Scientist: The target is 50S ribosomal protein L7ae from a Bacillota bacterium: MKALSLLGFAQASGNLISGYNSCLAALRRRRIELVVLACDASAGTKATFEKAAKGVPVIYMGTKEQLGAAIGKPARAVLCVKDAGMAQAIMKAVNTRKTEAEGNDGRVE

The starting nanobody, numbered sequentially along its chain, is: QVQLQESGGGLVQAGGSLRLSCAASGSISSIKIYTWYRQAPGKQREWVATMIGDDELFYASSVEGRFTLSRDNAKNTVYLQMNSLKPEDTAVYYCNLYQDGSNYWGQGTQVTVSS

Predicted starting complex, target first:
């Protein structure tokens, strides 16, 4: 939920690129700080962007429909975030969500 | 149709505090995004903090724990409480409002943190 709101903000502020061809071109031509892939993206799309990212962080979250809805567009398999601060905030929100979903899996004090 | 006015900047010693205000006038939507950015001389504009709607708050990692967003909807004003200020926080701070597909910018307020 919070990570999706941040994607919407990145779009509204002009810091997000979405769609297969646009993101692939952006990774070639400009500084991209984060690649976001939908969990239900095709295996081919996942492989393409894992390779194209070349050291740019890649995360998986949501469905194509959820990513599209978060930015006010049709389904999107891939998004690119241009701003470093927003990229860090998005990655933190996803990691916090994974930690909470894994629960108290043996934390001892 | 929307105008933003930042205030509250100034000179402060490291470790000190300031509170910035962003007062909005005109037609303000209930669906809105307020954002603080800052820009130091010779550097690119940097995202600082964002309030989505009235209740989702996000901070850049460089300010999290030190800066706090708040609001007063009756005054159409958003605040940035800046604590534990560091020389690297020195910049012009800008307020942005995004609503209805449009961005509105204030003029900026200077914050200078001396070591």

Colleague: All structures and outcomes here are computed predictions, unverified by measurement.

Scientist: The first candidate is T35V, in CDR1, where the binder's Thr35 rests against target Phe9. How does it compare with the starting design?

Colleague: It probably underperforms by a wide margin, and no reliable bound arrangement emerges. Valine is about threonine's size but lacks its hydroxyl, so polarity may matter here. Thr35 stays.

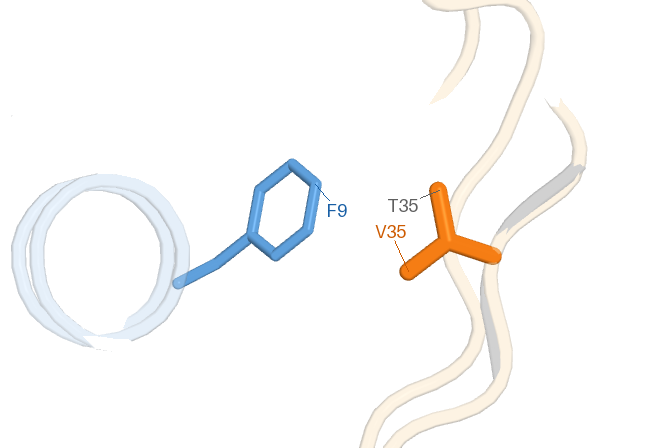
T35V overlaid on the earlier pose beside target Phe9, with the old side chain gray, the new one orange and the target blue. Here and below, any dashes link polar atoms that lie close in one sampled model; the text counts only contacts that most of the models share.

Scientist: The binder's Ile33, also in CDR1, touches target Phe9 too. Is I33Y affinity-enhancing, affinity-reducing or neutral?

Colleague: It is predicted to be strongly affinity-enhancing and becomes the best design so far. Tyr33 lies against target Gly8, Phe9 and Ala12. Its broad ring probably covers the helix surface that the small glycine and alanine leave open.

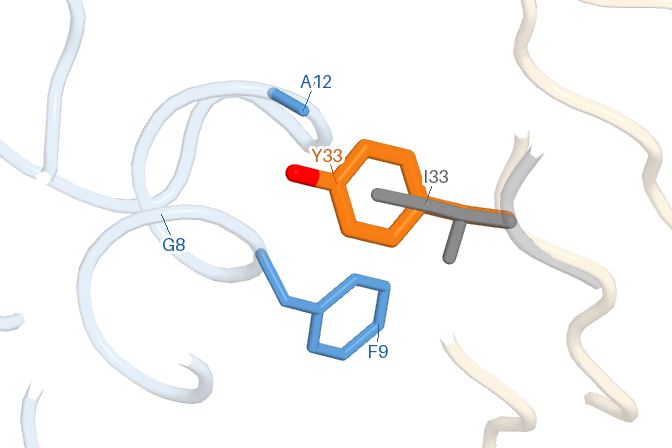
I33Y with target Gly8, Phe9 and Ala12.

Scientist: Y33G takes that ring away from target Gly8, Phe9 and Ala12. Does this candidate retain less affinity than the best design so far?

Colleague: Yes, it is predicted to retain far less, and its placement is uncertain. Glycine has no side chain to cover the patch and may also loosen the loop. Tyr33 stays.

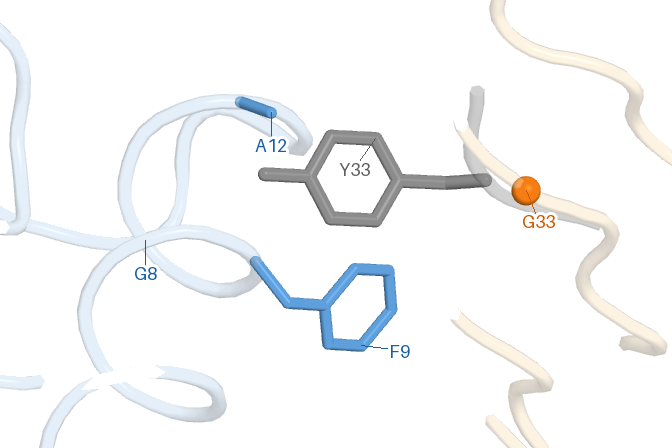
Y33G overlaid on the earlier pose, with target Gly8, Phe9 and Ala12.

Scientist: What would you expect from Y33T with I52T? The binder's Tyr33 covers that same patch, while its Ile52, in CDR2, meets target Ser5.

Colleague: Expect much weaker binding, so neither is kept. The model settles on no convincing complex. Both replacements shrink the nonpolar surface available for packing, a plausible cause, though their effects cannot be separated.

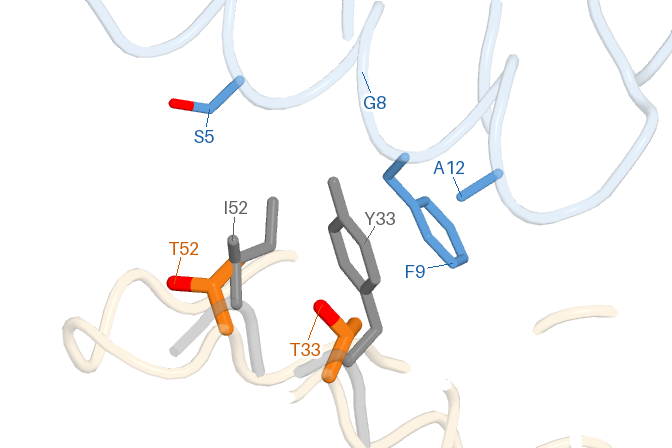
Y33T and I52T overlaid on the earlier pose, with target Ser5, Gly8, Phe9 and Ala12.

Scientist: Does Y33Q improve complementarity where the binder's tyrosine meets target Gly8, Phe9 and Ala12?

Colleague: No, predicted binding worsens greatly, and Tyr33 remains. Gln33 only grazes target Phe9 and Ala12. A flexible polar chain seems a poor substitute for a broad ring on this nonpolar patch.

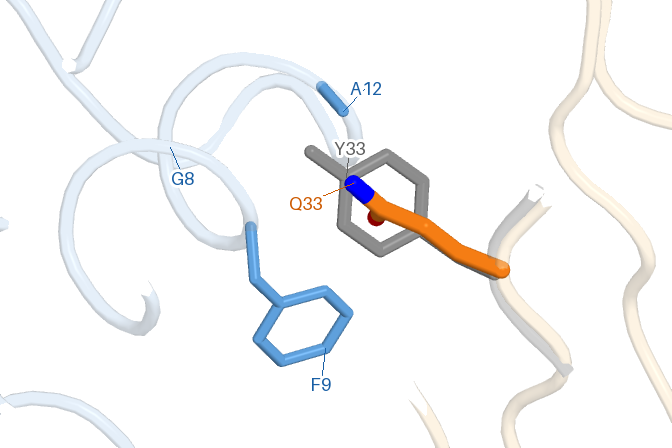
Y33Q with target Gly8, Phe9 and Ala12.

Scientist: The binder's Phe58, in CDR2, contacts target Lys2, Ser5 and Leu6, and its Tyr98, in CDR3, contacts target Ala12. How does F58R with Y98F compare with the best design so far?

Colleague: It probably underperforms badly, and both are dropped. No dependable pose is found. Arginine could be repelled by target Lys2, or the lost tyrosine hydroxyl could matter, but neither replacement is isolated.

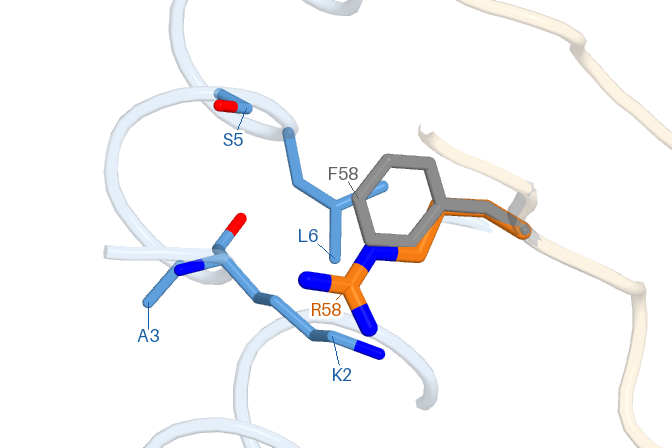
F58R overlaid on the earlier pose, with target Lys2, Ala3, Ser5 and Leu6.

Scientist: The binder's Glu56, in CDR2, hydrogen-bonds to target Ser5. How would you classify E56I?

Colleague: As sharply affinity-reducing in the prediction, so Glu56 stays. The candidate cannot be placed with confidence. Isoleucine's side chain cannot hydrogen-bond, which suggests that the link to the serine helps position the binder.

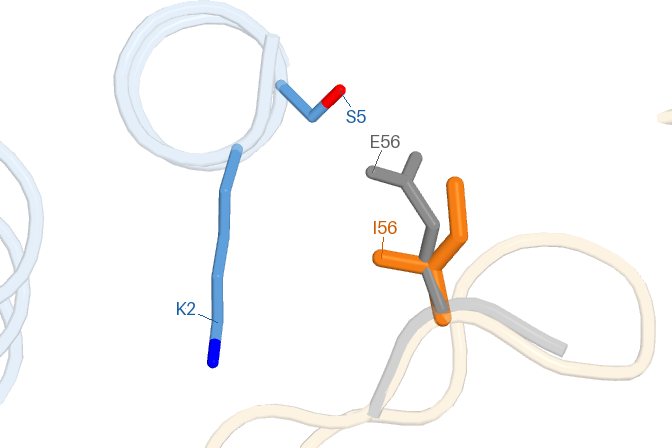
E56I with target Lys2 and Ser5.

Scientist: The binder's Tyr34, in CDR1, has no consistent contact with the target. Does Y34D retain less affinity than the best design so far?

Colleague: No, it is predicted to hold more, and it is carried forward. Asp34 makes no lasting contact either, but binder Tyr33 gains hydrogen bonds to the backbone of target Gly8 and Phe9, and binder Asn103 bonds to the backbone of target Ala12. The effect is probably indirect, through how the neighboring loops sit.

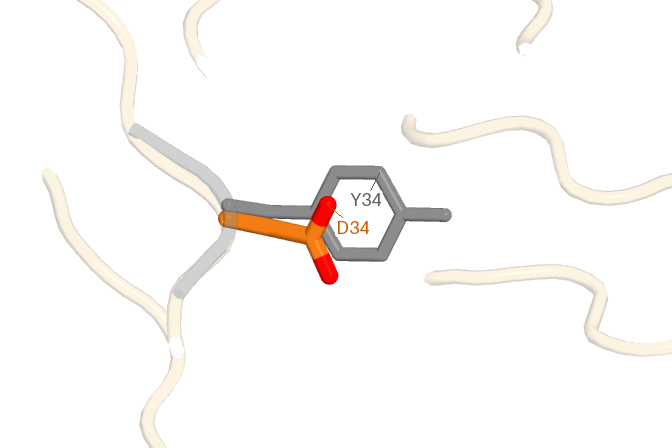
Y34D, with no target residue near enough to be drawn.

Scientist: What would you expect from I52V with E56Y? The binder's Ile52 leans on target Ser5, and its Glu56 hydrogen-bonds to that serine.

Colleague: Expect far weaker binding, so both are set aside. Val52 hardly reaches the serine, while Tyr56 lies against target Lys2, Ser5 and Arg107 without the hydrogen bond. The new packing apparently cannot make up for a looser hold on the serine, though either replacement could be responsible.

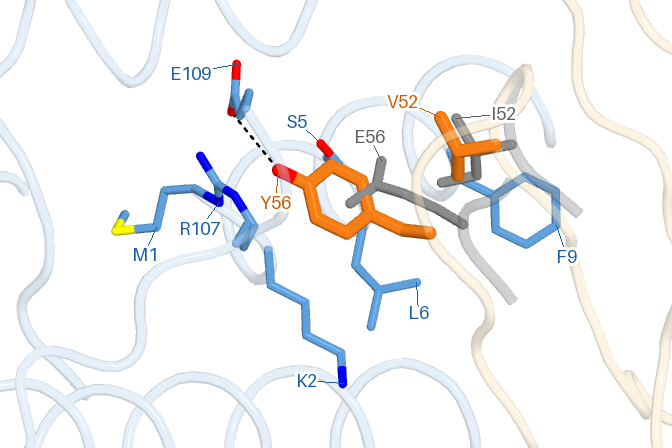
E56Y and I52V with target residues including Lys2, Ser5 and Arg107.

Scientist: The binder's Phe58 now touches target Lys2 and Leu6, and its Asn103, in CDR3, bonds to the backbone of target Ala12. Does F58I with N103D improve complementarity?

Colleague: No, modelled binding worsens greatly, and neither is kept. Ile58 contacts target Leu6 and Phe9, Asp103 has no stable contact, and binder Tyr33 loses its backbone hydrogen bonds. Aspartate cannot donate a hydrogen bond as asparagine can, which may contribute, but so may the shifted packing.

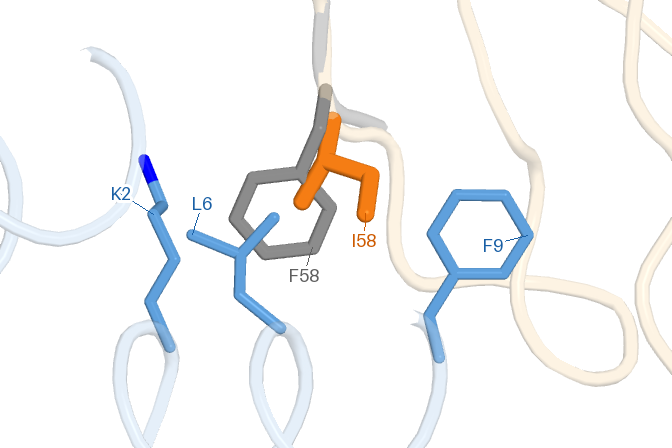
F58I with target Lys2, Leu6 and Phe9.

Scientist: The binder's Lys32, in CDR1, has no regular target contact, while its Tyr98 rests on target Ala12. How does K32R with Y98I compare with the best design so far?

Colleague: It probably outperforms it, and both are carried forward. Arg32 still has no regular contact, whereas Ile98 sits against target Ala12 and Ser13. The hydrogen bonds from binder Tyr33 to target Phe9 and from binder Asn103 to target Ala12 disappear, so they seem dispensable. A compact branched chain may fit this helix better, but this pair alone cannot assign credit.

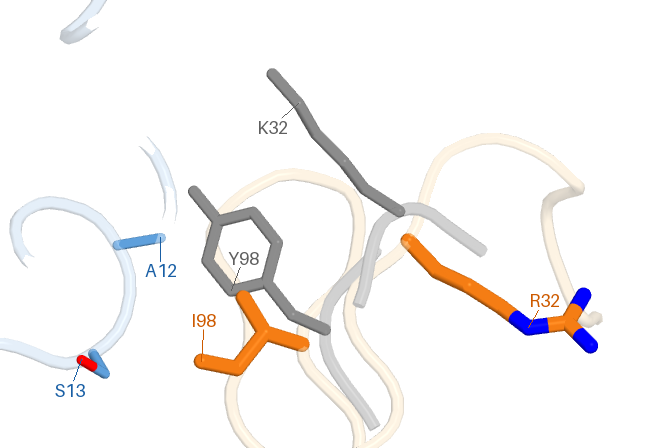
Y98I and K32R with target Ala12 and Ser13.

Scientist: How would you classify T35L, where the binder's threonine meets target Phe9?

Colleague: As strongly affinity-reducing, by prediction, so Thr35 remains. Leu35 still touches the phenylalanine, so the contacts do not explain the loss. Taken with valine, it suggests that this position needs a small polar side chain.

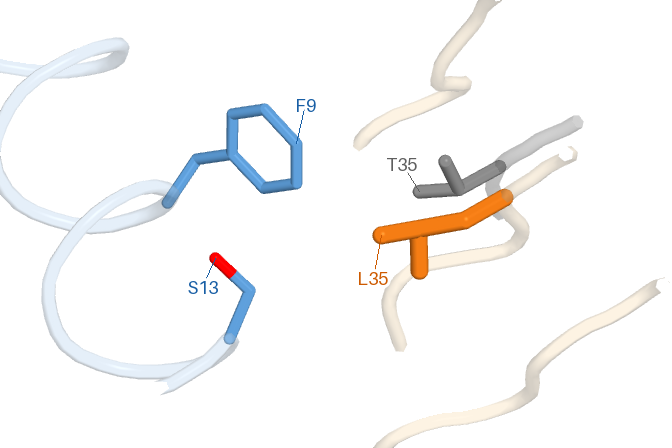
T35L with target Phe9 and Ser13.

Scientist: In the binder's CDR2, Thr50 contacts target Phe9 and Ile52 contacts target Ser5. Does T50A with I52Y retain less affinity than the best design so far?

Colleague: Yes, it is computed to retain less, and both are dropped. Ala50 still meets target Phe9, but Tyr52 has no persistent contact, although the backbone of binder Leu57 gains a hydrogen bond to target Lys2. The ring may fit poorly where isoleucine reaches the serine, though the alanine could share the blame.

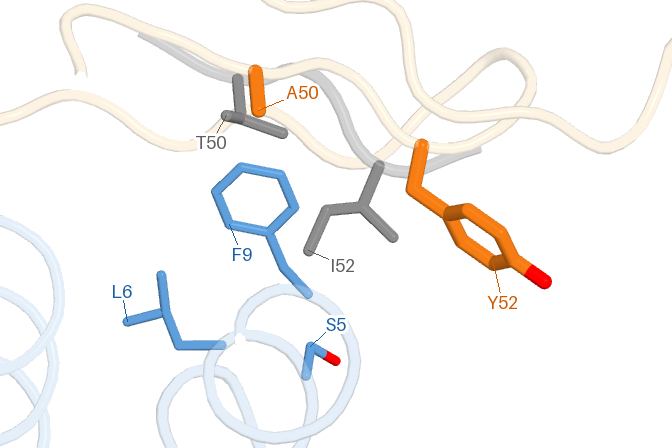
T50A and I52Y with target Ser5, Leu6 and Phe9.

Scientist: What would you expect from F58S with Y59F? In CDR2, the binder's Phe58 lies on target Lys2 and Leu6, and its Tyr59 just brushes target Ala89.

Colleague: Expect roughly unchanged binding, so the best design so far stands. Ser58 only skims target Lys2, Leu6 and Ala89, and Phe59 still brushes that alanine. The backbone of binder Leu57 again bonds to target Lys2, perhaps offsetting the lost packing. A ring at position 58 thus seems unnecessary, at least in this pairing.

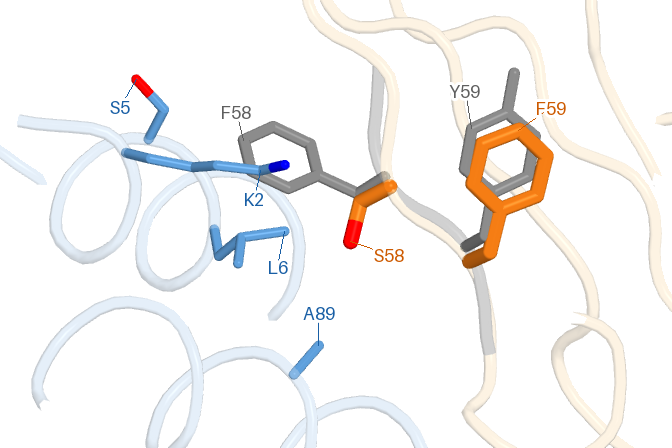
F58S and Y59F with target Lys2, Ser5, Leu6 and Ala89.

Scientist: The binder's Ile98 contacts target Ala12 and Ser13. Does I98Y, which restores tyrosine while keeping Arg32, improve complementarity?

Colleague: No, predicted binding worsens, and Ile98 stays. Tyr98 keeps target Ala12 but loses Ser13, while binder Asn103 regains its bond to that alanine's backbone. This isolates position 98 and supports crediting isoleucine in the earlier pair, probably for its fit against the helix.

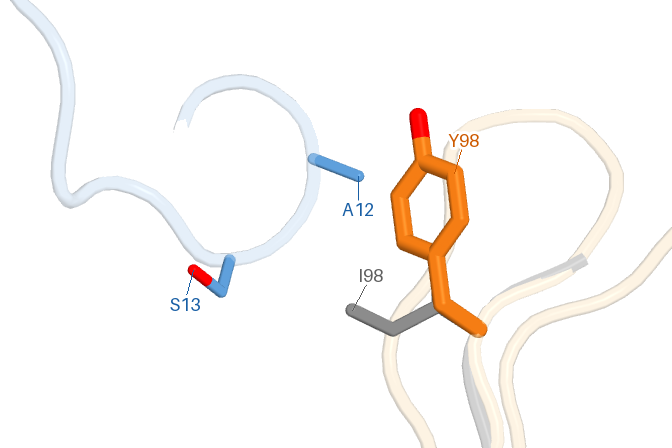
I98Y with target Ala12 and Ser13.

Scientist: How does I98R, replacing that same isoleucine against target Ala12 and Ser13, compare with the best design so far?

Colleague: It probably underperforms and is not kept. Arg98 touches the same residues and adds a hydrogen bond to the backbone of target Ala12, so contacts alone do not explain it. Confining a long, charged chain may cost more than the bond returns.

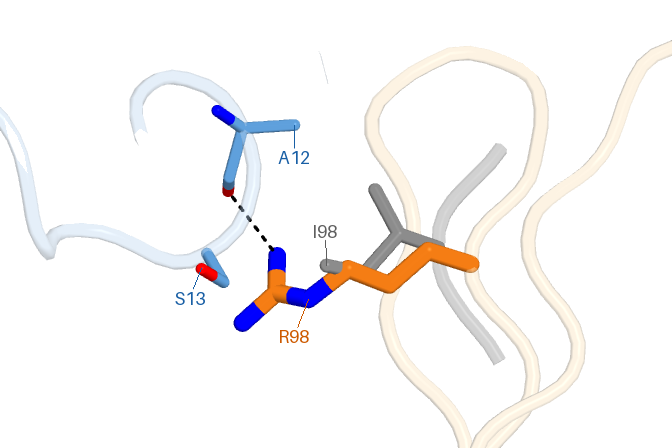
I98R with target Ala12 and Ser13.

Scientist: Which design is best overall?

Colleague: The one carrying K32R, I33Y, Y34D and Y98I. It has a confidently modelled interface and is predicted to bind far better than the start: QVQLQESGGGLVQAGGSLRLSCAASGSISSIRYDTWYRQAPGKQREWVATMIGDDELFYASSVEGRFTLSRDNAKNTVYLQMNSLKPEDTAVYYCNLIQDGSNYWGQGTQVTVSS

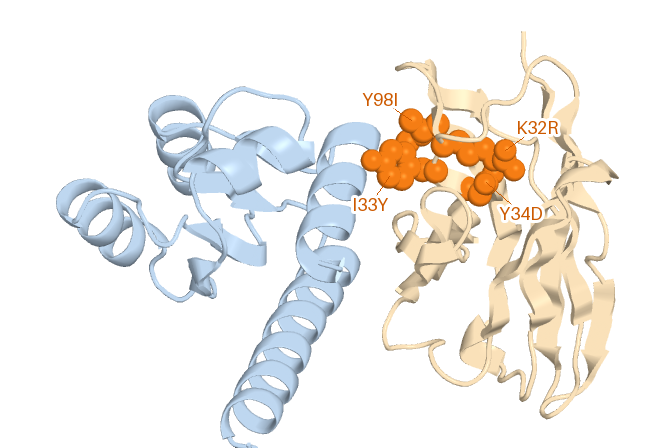
The whole final complex, with the target pale blue, the binder pale orange and side chains that differ from the start as orange spheres.

Scientist: What does this target want from a binder?

Colleague: The predictions favor covering the helix around target Phe9. That means an aromatic Tyr33 on the binder over target Gly8, Phe9 and Ala12, small polar Thr35 and Thr50 beside the phenylalanine, and a compact nonpolar Ile98 against target Ala12 and Ser13. At target Ser5, they favor packing from binder Ile52 and a hydrogen bond from Glu56. The binder's Asp34 appears to help indirectly, while Arg32 has no demonstrated benefit of its own.

In the binder's framework, Trp47 contacts target Phe9, Gly85, Met86 and Ala89, and Glu64 forms a salt bridge with target Lys92, though neither is varied. Binder Phe58 covers target Lys2 and Leu6 but may be replaceable.

The predictions disfavor tiny or flexible polar residues at binder position 33, purely nonpolar replacements at 35, loss of the hydrogen bond at 56, and tyrosine or arginine at 98. Overall, they seem to reward a close fit more reliably than an extra hydrogen bond.